# Shaping a minibinder against D-ribose pyranase

An aspartate on a strand of bacterial D-ribose pyranase marks the edge of this binding site. Beyond it runs a loop of small polar and hydrophobic residues, and nearby lie a helix and a stretch close to the target's N terminus.

Target sequence: MKKSGLLNPELSALVAQAGHTQRIVLADAGLPIPPQVRCIDVSVSAGLPQLLPVLQAILGELVVETVSLAQETRDHSPGWYSELRGVLPDVPVHEISHEALKEELPQALAVIRTGETTPYANIILHCGVNF

Starting binder, 80 residues: GLEEERAEAFERLMEEAGLDESDIVAFGMLGDPDGWEAFRRLQREVRALEARAADDPDFEERLQALVRRFLAEVAARERQ

This is the structural model for those sequences.
Amino acid sequence: MKKSGLLNPELSALVAQAGHTQRIVLADAGLPIPPQVRCIDVSVSAGLPQLLPVLQAILGELVVETVSLAQETRDHSPGWYSELRGVLPDVPVHEISHEALKEELPQALAVIRTGETTPYANIILHCGVNF
Amino acid sequence: GLEEERAEAFERLMEEAGLDESDIVAFGMLGDPDGWEAFRRLQREVRALEARAADDPDFEERLQALVRRFLAEVAARERQ
Repeated sequence: MKKSGLLNPELSALVAQAGHTQRIVLADAGLPIPPQVRCIDVSVSAGLPQLLPVLQAILGELVVETVSLAQETRDHSPGWYSELRGVLPDVPVHEISHEALKEELPQALAVIRTGETTPYANIILHCGVNF
Repeated sequence: GLEEERAEAFERLMEEAGLDESDIVAFGMLGDPDGWEAFRRLQREVRALEARAADDPDFEERLQALVRRFLAEVAARERQ
């Protein structure tokens, strides 16, 4: 079945606001998100949905110039990292510490909470210019 | 761990319904208004269940039942 785009009102509004230099974060089930940060929770519970299917759906609507990941992701979850690279083959990846990633959350336009259980599987999307 | 076992259980439930995760994301979580409404109802039910999880020895069974019901709704929408 084909979809005609994001119909979820929260995500549609987020994508419409995303511009150059804006950050959107996709978070695993456990990432501590500060209360002042906008959180769009698309999780059922830990375990559903996985992060990458949500990312794939959003990439159809969003211009992403680069992504940031924790170095711990590649070190502890190399299989998941490999799957991520398949989803984003042409997007440069910048590695930062997990602690630095958490420190960047207050600057995000929003954090999308998923049910992903893979350790350290959080992604900062650095948005590009769209028309 | 327990969360990995839960994720595996959800995968089995999706297989039983004839769905993969992209179907659920497309219809239930990000899809049309009816799918989104069903998803928000599921979320409210799960959060209520989670609030009592410490006192519920059947929490995982109840969670799976809620998810199974949601997946049936998604599968029904796929047929239309």

All structures and binding changes here are computational predictions, not experimental observations. Each step mutates the baseline, meaning the best design so far. Mutations always belong to the binder, and target residues are identified as such.

## The aspartate, its loop and the neighbouring helix

Step 1. What happens with F27L in helix 2 and E78Y in helix 4?

Result: The variant is predicted to bind more weakly. Position 27 has no steady contact before or after, and position 78 gives up only a glancing touch with target M1. Elsewhere, binder M14 and E21 leave target L48, and E21 loses its hydrogen bond to the target Q50 backbone. The local contacts do not explain these losses.

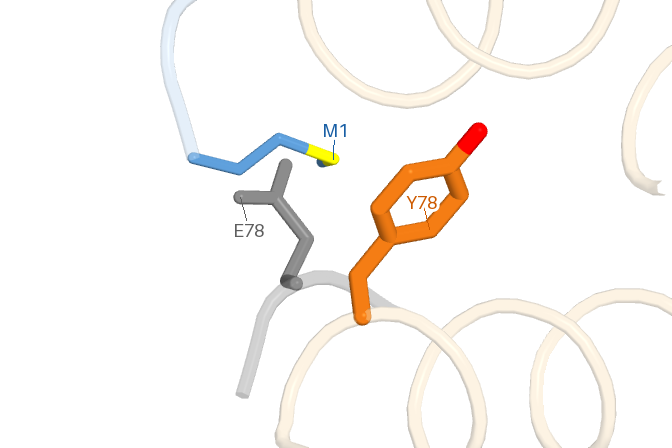
E78Y near target M1, with the old binder laid onto the new pose, the old side chain gray, the new one orange and the target blue. These views use one predicted model apiece and draw its polar contacts as dashes; only those that persist from model to model count as bonds in the text.

Step 2. How do R47L in helix 3 and L63N in helix 4 fare?

Result: This pair is predicted to bind much more weakly. Binder R47 forms a salt bridge with target D41 and hydrogen bonds to target S43 and the S43 and V44 backbone. Leucine's side chain can do neither. N63 also gives up the contact with target S45. The lost arginine network is the likely main cost, though it is not tested alone.

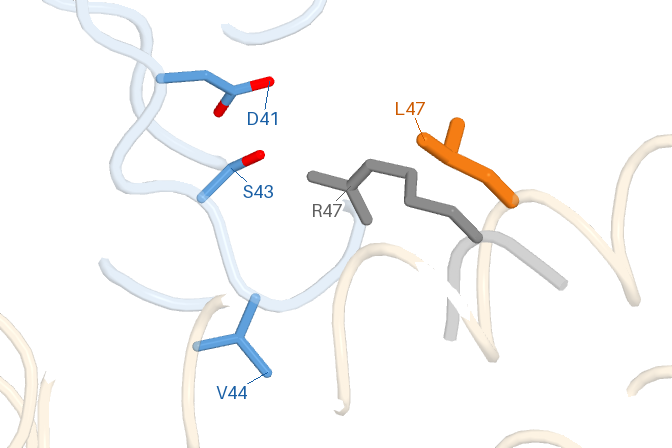
R47L beside target D41, S43 and V44.

Step 3. What follows from E21A, G31E and W36R?

Result: Predicted binding weakens. Binder E21 in helix 2 lies along target L48, P49, Q50 and P53, hydrogen bonding to the Q50 backbone, whereas alanine reaches only P53. R36 loses the tryptophan's contact with target N8 and P9, E31 finds no steady partner, and the pose shifts.

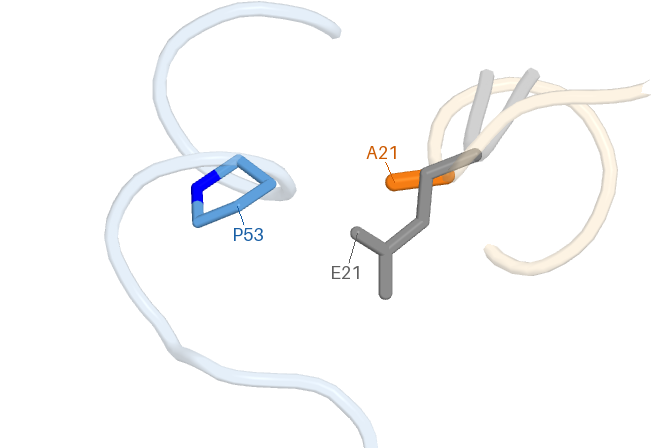
E21A near target P53, with the old binder laid onto the new pose.

Step 4. What do R6V in helix 1 and F39S in helix 3 do?

Result: The design is predicted to bind more weakly. The ring of binder F39 covers target V42, S43 and V44, and the small, polar serine holds none of them. Binder V6 only grazes target S45, where arginine makes a hydrogen bond. Either loss could loosen the hold on the loop.

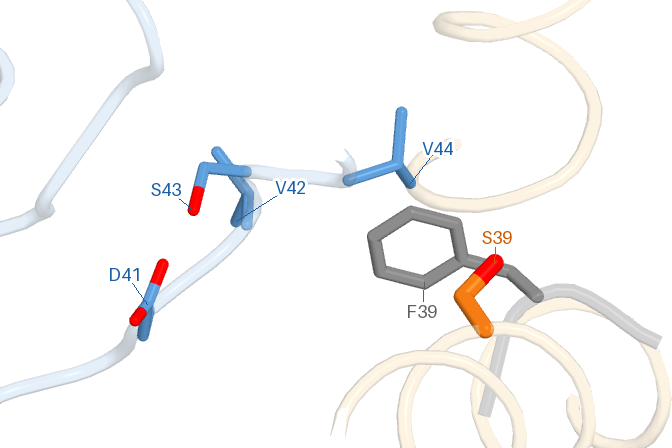
F39S beside target D41, V42, S43 and V44.

Step 5. How does the binder respond to E21V, V25Y and L30M?

Result: It is predicted to bind more weakly. Binder Y25 adds target P49 to its contacts with P53 and V54, while M30 trades target A57 for L7 and a backbone hydrogen bond with N8. However, binder V21 retains only target P53, a loss that may outweigh those gains.

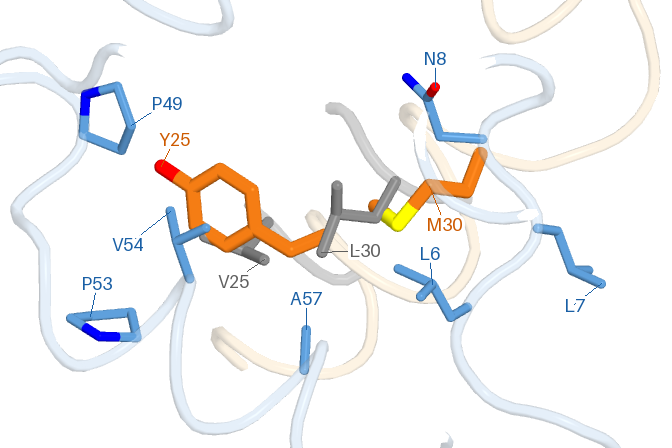
L30M and V25Y among target L7, N8, P49, P53, V54 and A57.

## Helices 1 and 2 across the site

Step 6. What is the effect of A7E and G28I?

Result: The variant is predicted to bind more tightly and becomes the baseline. Binder G28 has no steady contact, but I28 rests against target V42 and hydrogen bonds through its backbone to target N8. Binder G31 gains a backbone bond with target L6, and W36 reaches target I40. Binder E7 leaves target G47 and merely brushes S45 and A46. Added hydrophobic contact at position 28 is a plausible cause, but the mutations are not separated.

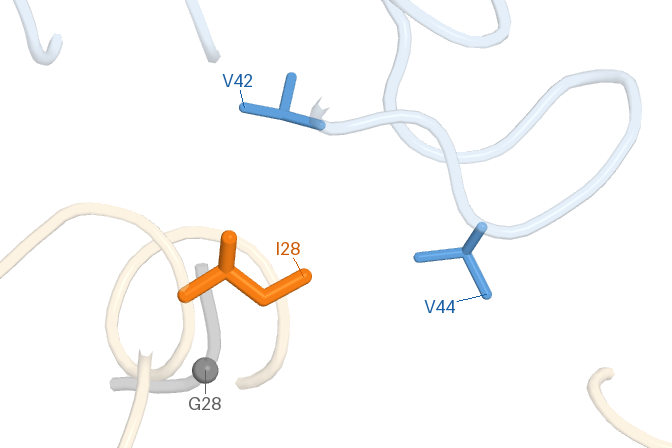
G28I beside target V42 and V44.

Step 7. What comes of R6Y, F10M and Q43K?

Result: Weaker binding is predicted. Binder Y6 gains a hydrogen bond to the target V44 backbone, and K43 forms a salt bridge with target D41. Against that, M10 loses the phenylalanine's contact with target L48, and binder E3 leaves target A46. New polar bonds may not repay lost packing, since polar groups must shed water to pair.

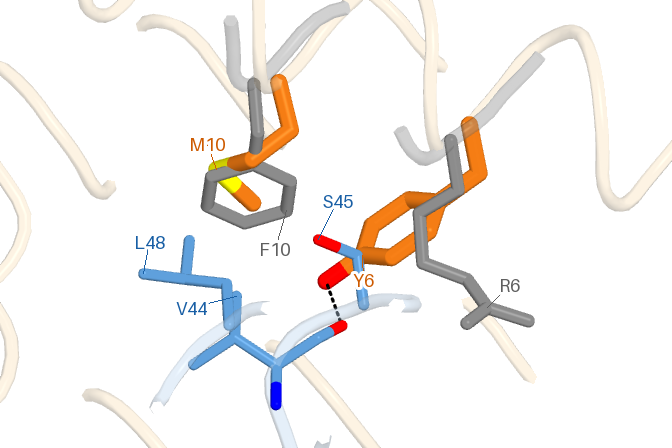
F10M and R6Y near target V44, S45 and L48.

Step 8. How do E21T, I28V and P33I compare with the baseline?

Result: The design is predicted to bind far more weakly. Binder V28 keeps its contacts with target N8 and V42, and I33 still meets target P9. T21, however, holds only target L48, losing P49, Q50 and the backbone hydrogen bond. This points toward position 21, although a shift in pose complicates the reading.

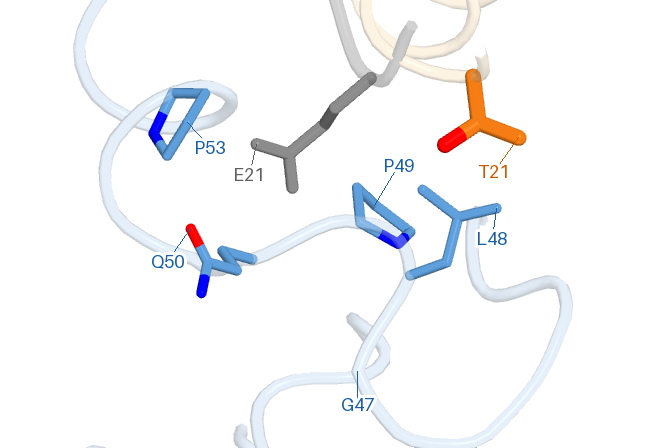
E21T beside target G47, L48, P49, Q50 and P53.

Step 9. What about E21W, S22A and I28A?

Result: Predicted binding falls sharply. Binder W21 covers target L48, P49 and P53 but lacks the hydrogen bond to Q50. A28 keeps its backbone bond to target N8 yet no longer reaches V42, and position 22 stays out of contact. The pose shifts, and tryptophan's bulk apparently cannot offset the losses.

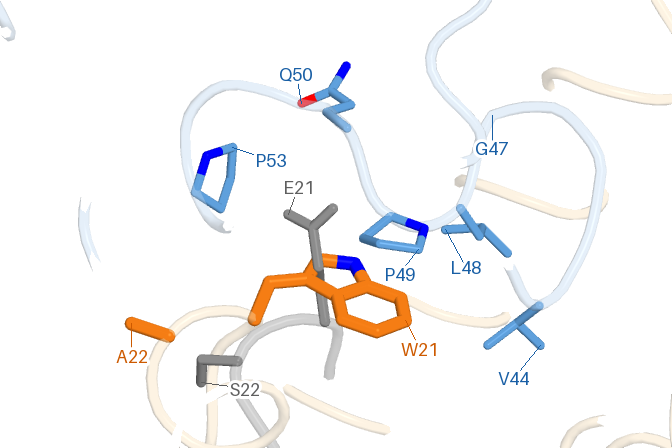
E21W and S22A near target L48, P49, Q50 and P53.

Step 10. What do F27E and I28P, both in helix 2, bring?

Result: The variant is predicted to bind much more weakly. It cannot be placed reliably on the target, so its contacts are unknown. Proline lacks a backbone NH and tends to disrupt helices, so it may distort the segment where I28 meets target N8 and V42. A cost from F27E is also possible.

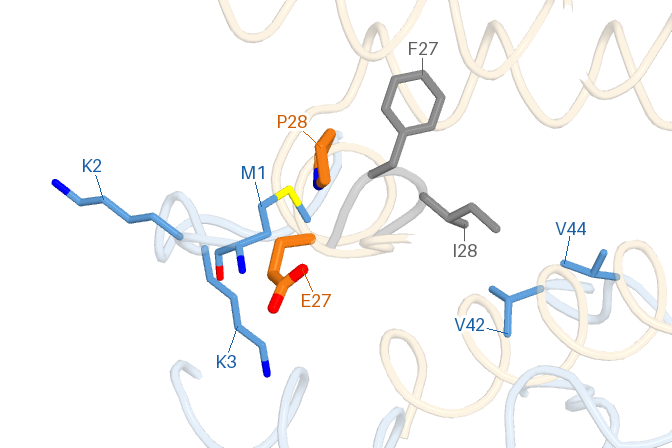
I28P and F27E laid onto the earlier design's pose, with target M1, K2, K3, V42 and V44.

## The target's N-terminal stretch and the flanks of its loop

Step 11. How does the combination E3L, L30R and W36Q fare?

Result: It is predicted to bind more tightly, and all three mutations join the baseline. The pose shifts, with binder position 3 moving from target A46 to T117. Binder E7 now meets target G47 and hydrogen bonds to T117, while R6 bonds to the target A46 backbone. R30 only skims target L6, L7 and N8, and Q36 keeps target N8 alone of the tryptophan's partners. The gain may come from reseating helix 1, but no single mutation can be credited.

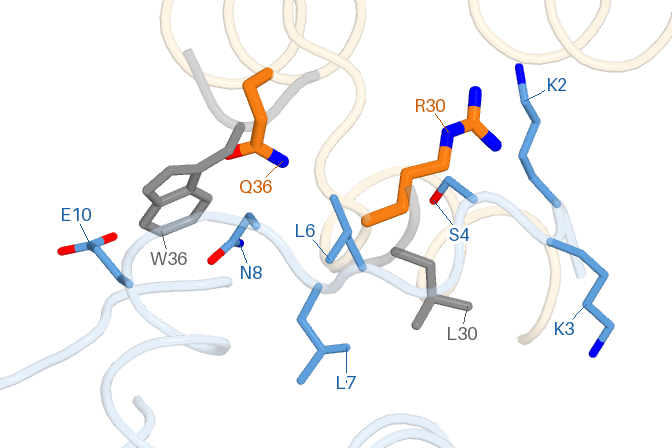
W36Q and L30R near target K3, L6, L7, N8 and E10.

Step 12. What happens with E7Y, E21A and Q36Y?

Result: This design is predicted to bind more weakly. Binder Y36 adds contact with target P9 and a hydrogen bond to E10. Yet Y7 exchanges target G47 and the T117 hydrogen bond for a contact with Q50, and A21 again reaches only target P53. Those losses seem to dominate.

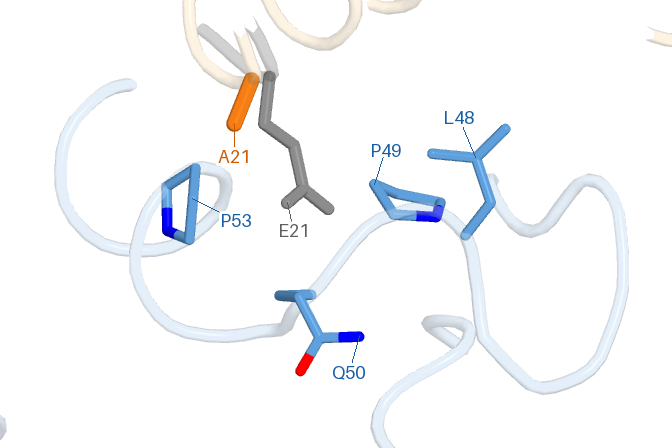
E21A beside target L48, P49, Q50 and P53.

Step 13. What follows from F10L, R30M and F39Q?

Result: Much weaker binding is predicted. Binder L10 keeps target L48 but loses G47, and its helix neighbours R6 and E7 let go of target A46 and G47. M30 spreads over target S4, L6, L7 and A57, and Q39 hydrogen bonds to the target D41 and S43 backbone. These additions apparently cannot replace aromatic rings lying against the loop.

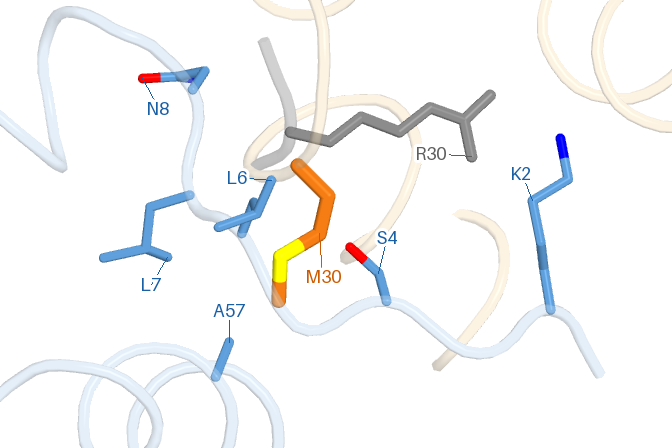
R30M among target K2, S4, L6, L7, N8 and A57.

Step 14. What is the effect of E7M, A26N and M29L?

Result: Predicted binding is about unchanged, so the baseline stays. Binder M7 touches target G47 and T117 without the glutamate's hydrogen bond, and N26 grazes target A57. L29 keeps its backbone bond with target N8 and its contact with L11, while swapping V54 and A57 for V42. The exchanges appear to balance.

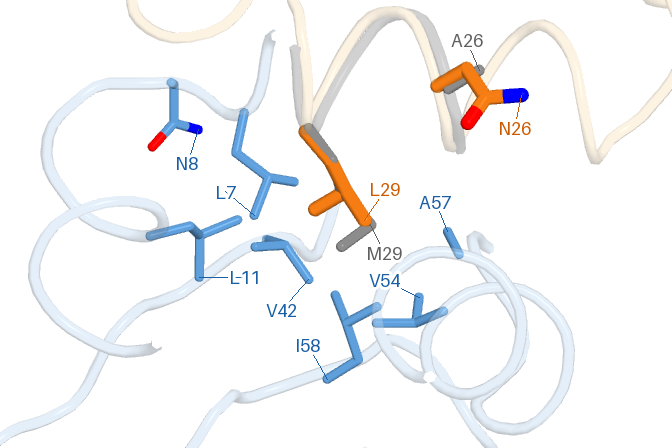
M29L and A26N near target N8, L11, V42, V54 and A57.

## Around target S45, L48 and N8

Step 15. How do F10V, E21R and L63A fare?

Result: The variant is predicted to bind far more weakly. Binder R21 hydrogen bonds to target Q50 but abandons L48, P49 and P53. V10 loses target G47, and A63 falls short of target S45. All three thin the contact with the same loop, which may explain the size of the drop.

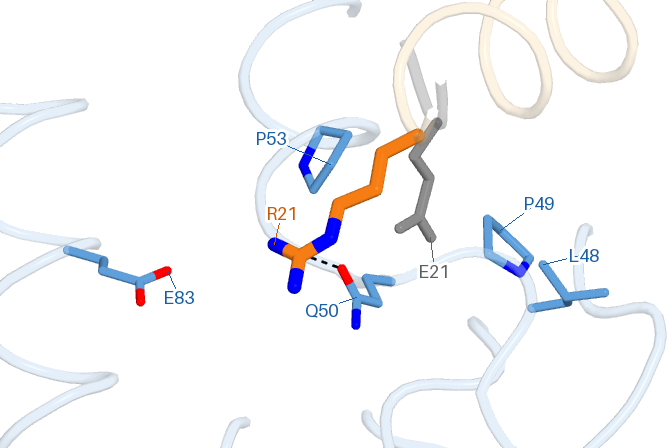
E21R near target L48, P49, Q50, P53 and E83.

Step 16. What does M29L do when paired with E78L?

Result: The design is predicted to bind about as tightly as the baseline and is not carried forward. Binder L29 again trades target V54 and A57 for V42 while keeping N8 and L11. Position 78 has no steady contact either way. Both hydrophobic side chains seem to suit position 29.

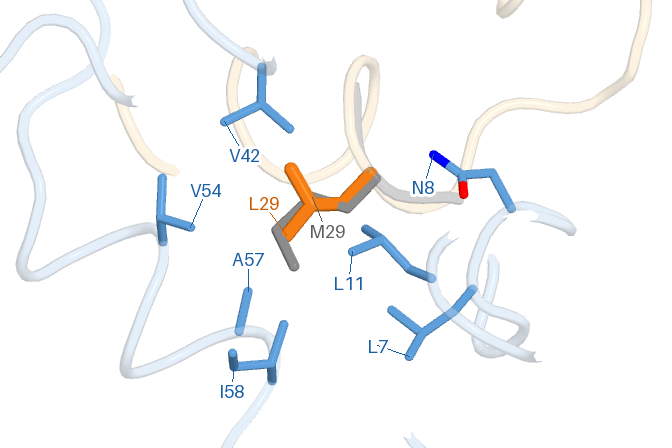
M29L among target N8, L11, V42, V54 and A57.

Step 17. And F10Y with E78L?

Result: Predicted binding holds level, and the baseline stands. Binder Y10 preserves the ring's contact with target G47 and L48 and adds a hydrogen bond to S45, while L78 remains unengaged. The ring appears to matter more than the extra hydroxyl.

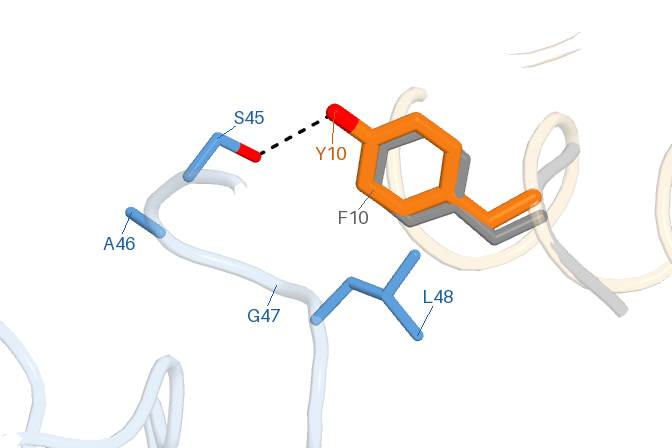
F10Y beside target S45, A46, G47 and L48.

Step 18. What comes of R30L and L63S?

Result: The pair is predicted to bind more weakly. Binder L30 settles against target L6, but S63 loses target S45. The hydrogen bonds from binder R6 to target A46 and from binder G31 to target L6 also disappear. Asparagine, alanine and serine at position 63 all forfeit the same contact, suggesting that leucine's reach is useful.

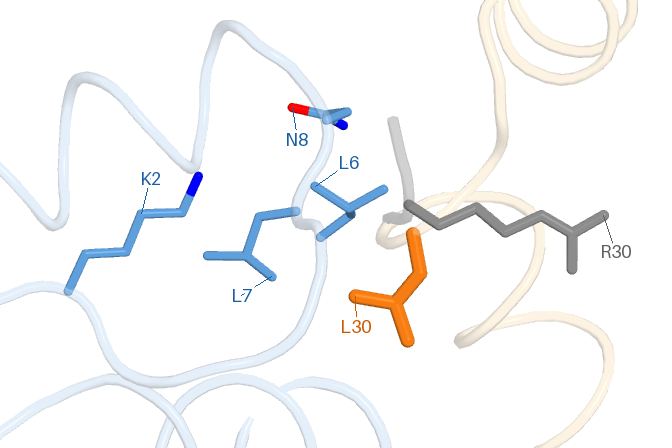
R30L near target K2, L6, L7 and N8.

## The whole interface

The best design comes from step 11 and carries E3L, A7E, G28I, L30R and W36Q. It is predicted to bind much more tightly than the start, with a confidently modelled interface.

Final sequence: GLLEEREEAFERLMEEAGLDESDIVAFIMRGDPDGQEAFRRLQREVRALEARAADDPDFEERLQALVRRFLAEVAARERQ

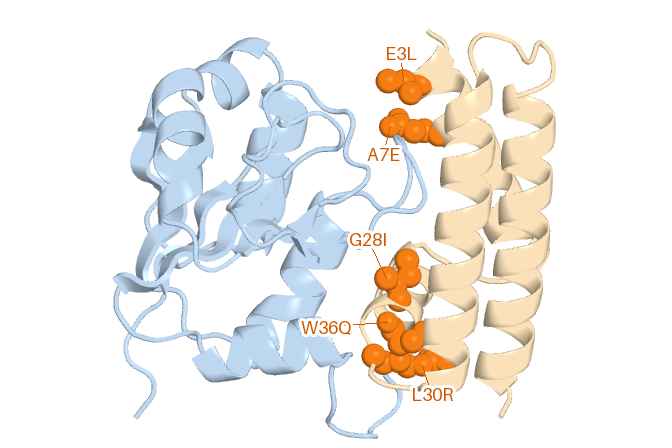
The final complex, with the target pale blue, the binder pale orange and side chains that differ from the start as orange spheres.

Because mutations come in groups, preferences at single positions are inferences. The predictions favor a binder that covers the target from D41 through Q50. From helix 3, arginine at 47 pairs with target D41 and, with Q43, hydrogen bonds to the target backbone, while F39, L42 and V46 give hydrophobic cover to target V42 through V44. Leucine at 63 reaches target S45, phenylalanine or tyrosine at 10 lies over target G47 and L48, and glutamate at 21 follows target L48 through Q50.

On the flanks, the predictions favor isoleucine at 28 against target V42, methionine or leucine at 29 against target L11, and backbone hydrogen bonds to target N8. L3, R30 and Q36 are favored as a set, in a pose that brings helix 1 to target T117.

The changes to avoid are those that accompany weaker predicted binding: replacing binder E21 or R47, removing the ring at 10 or 39, putting a small or polar residue at 63, or placing proline at 28. New contacts elsewhere do not make up for them in these predictions.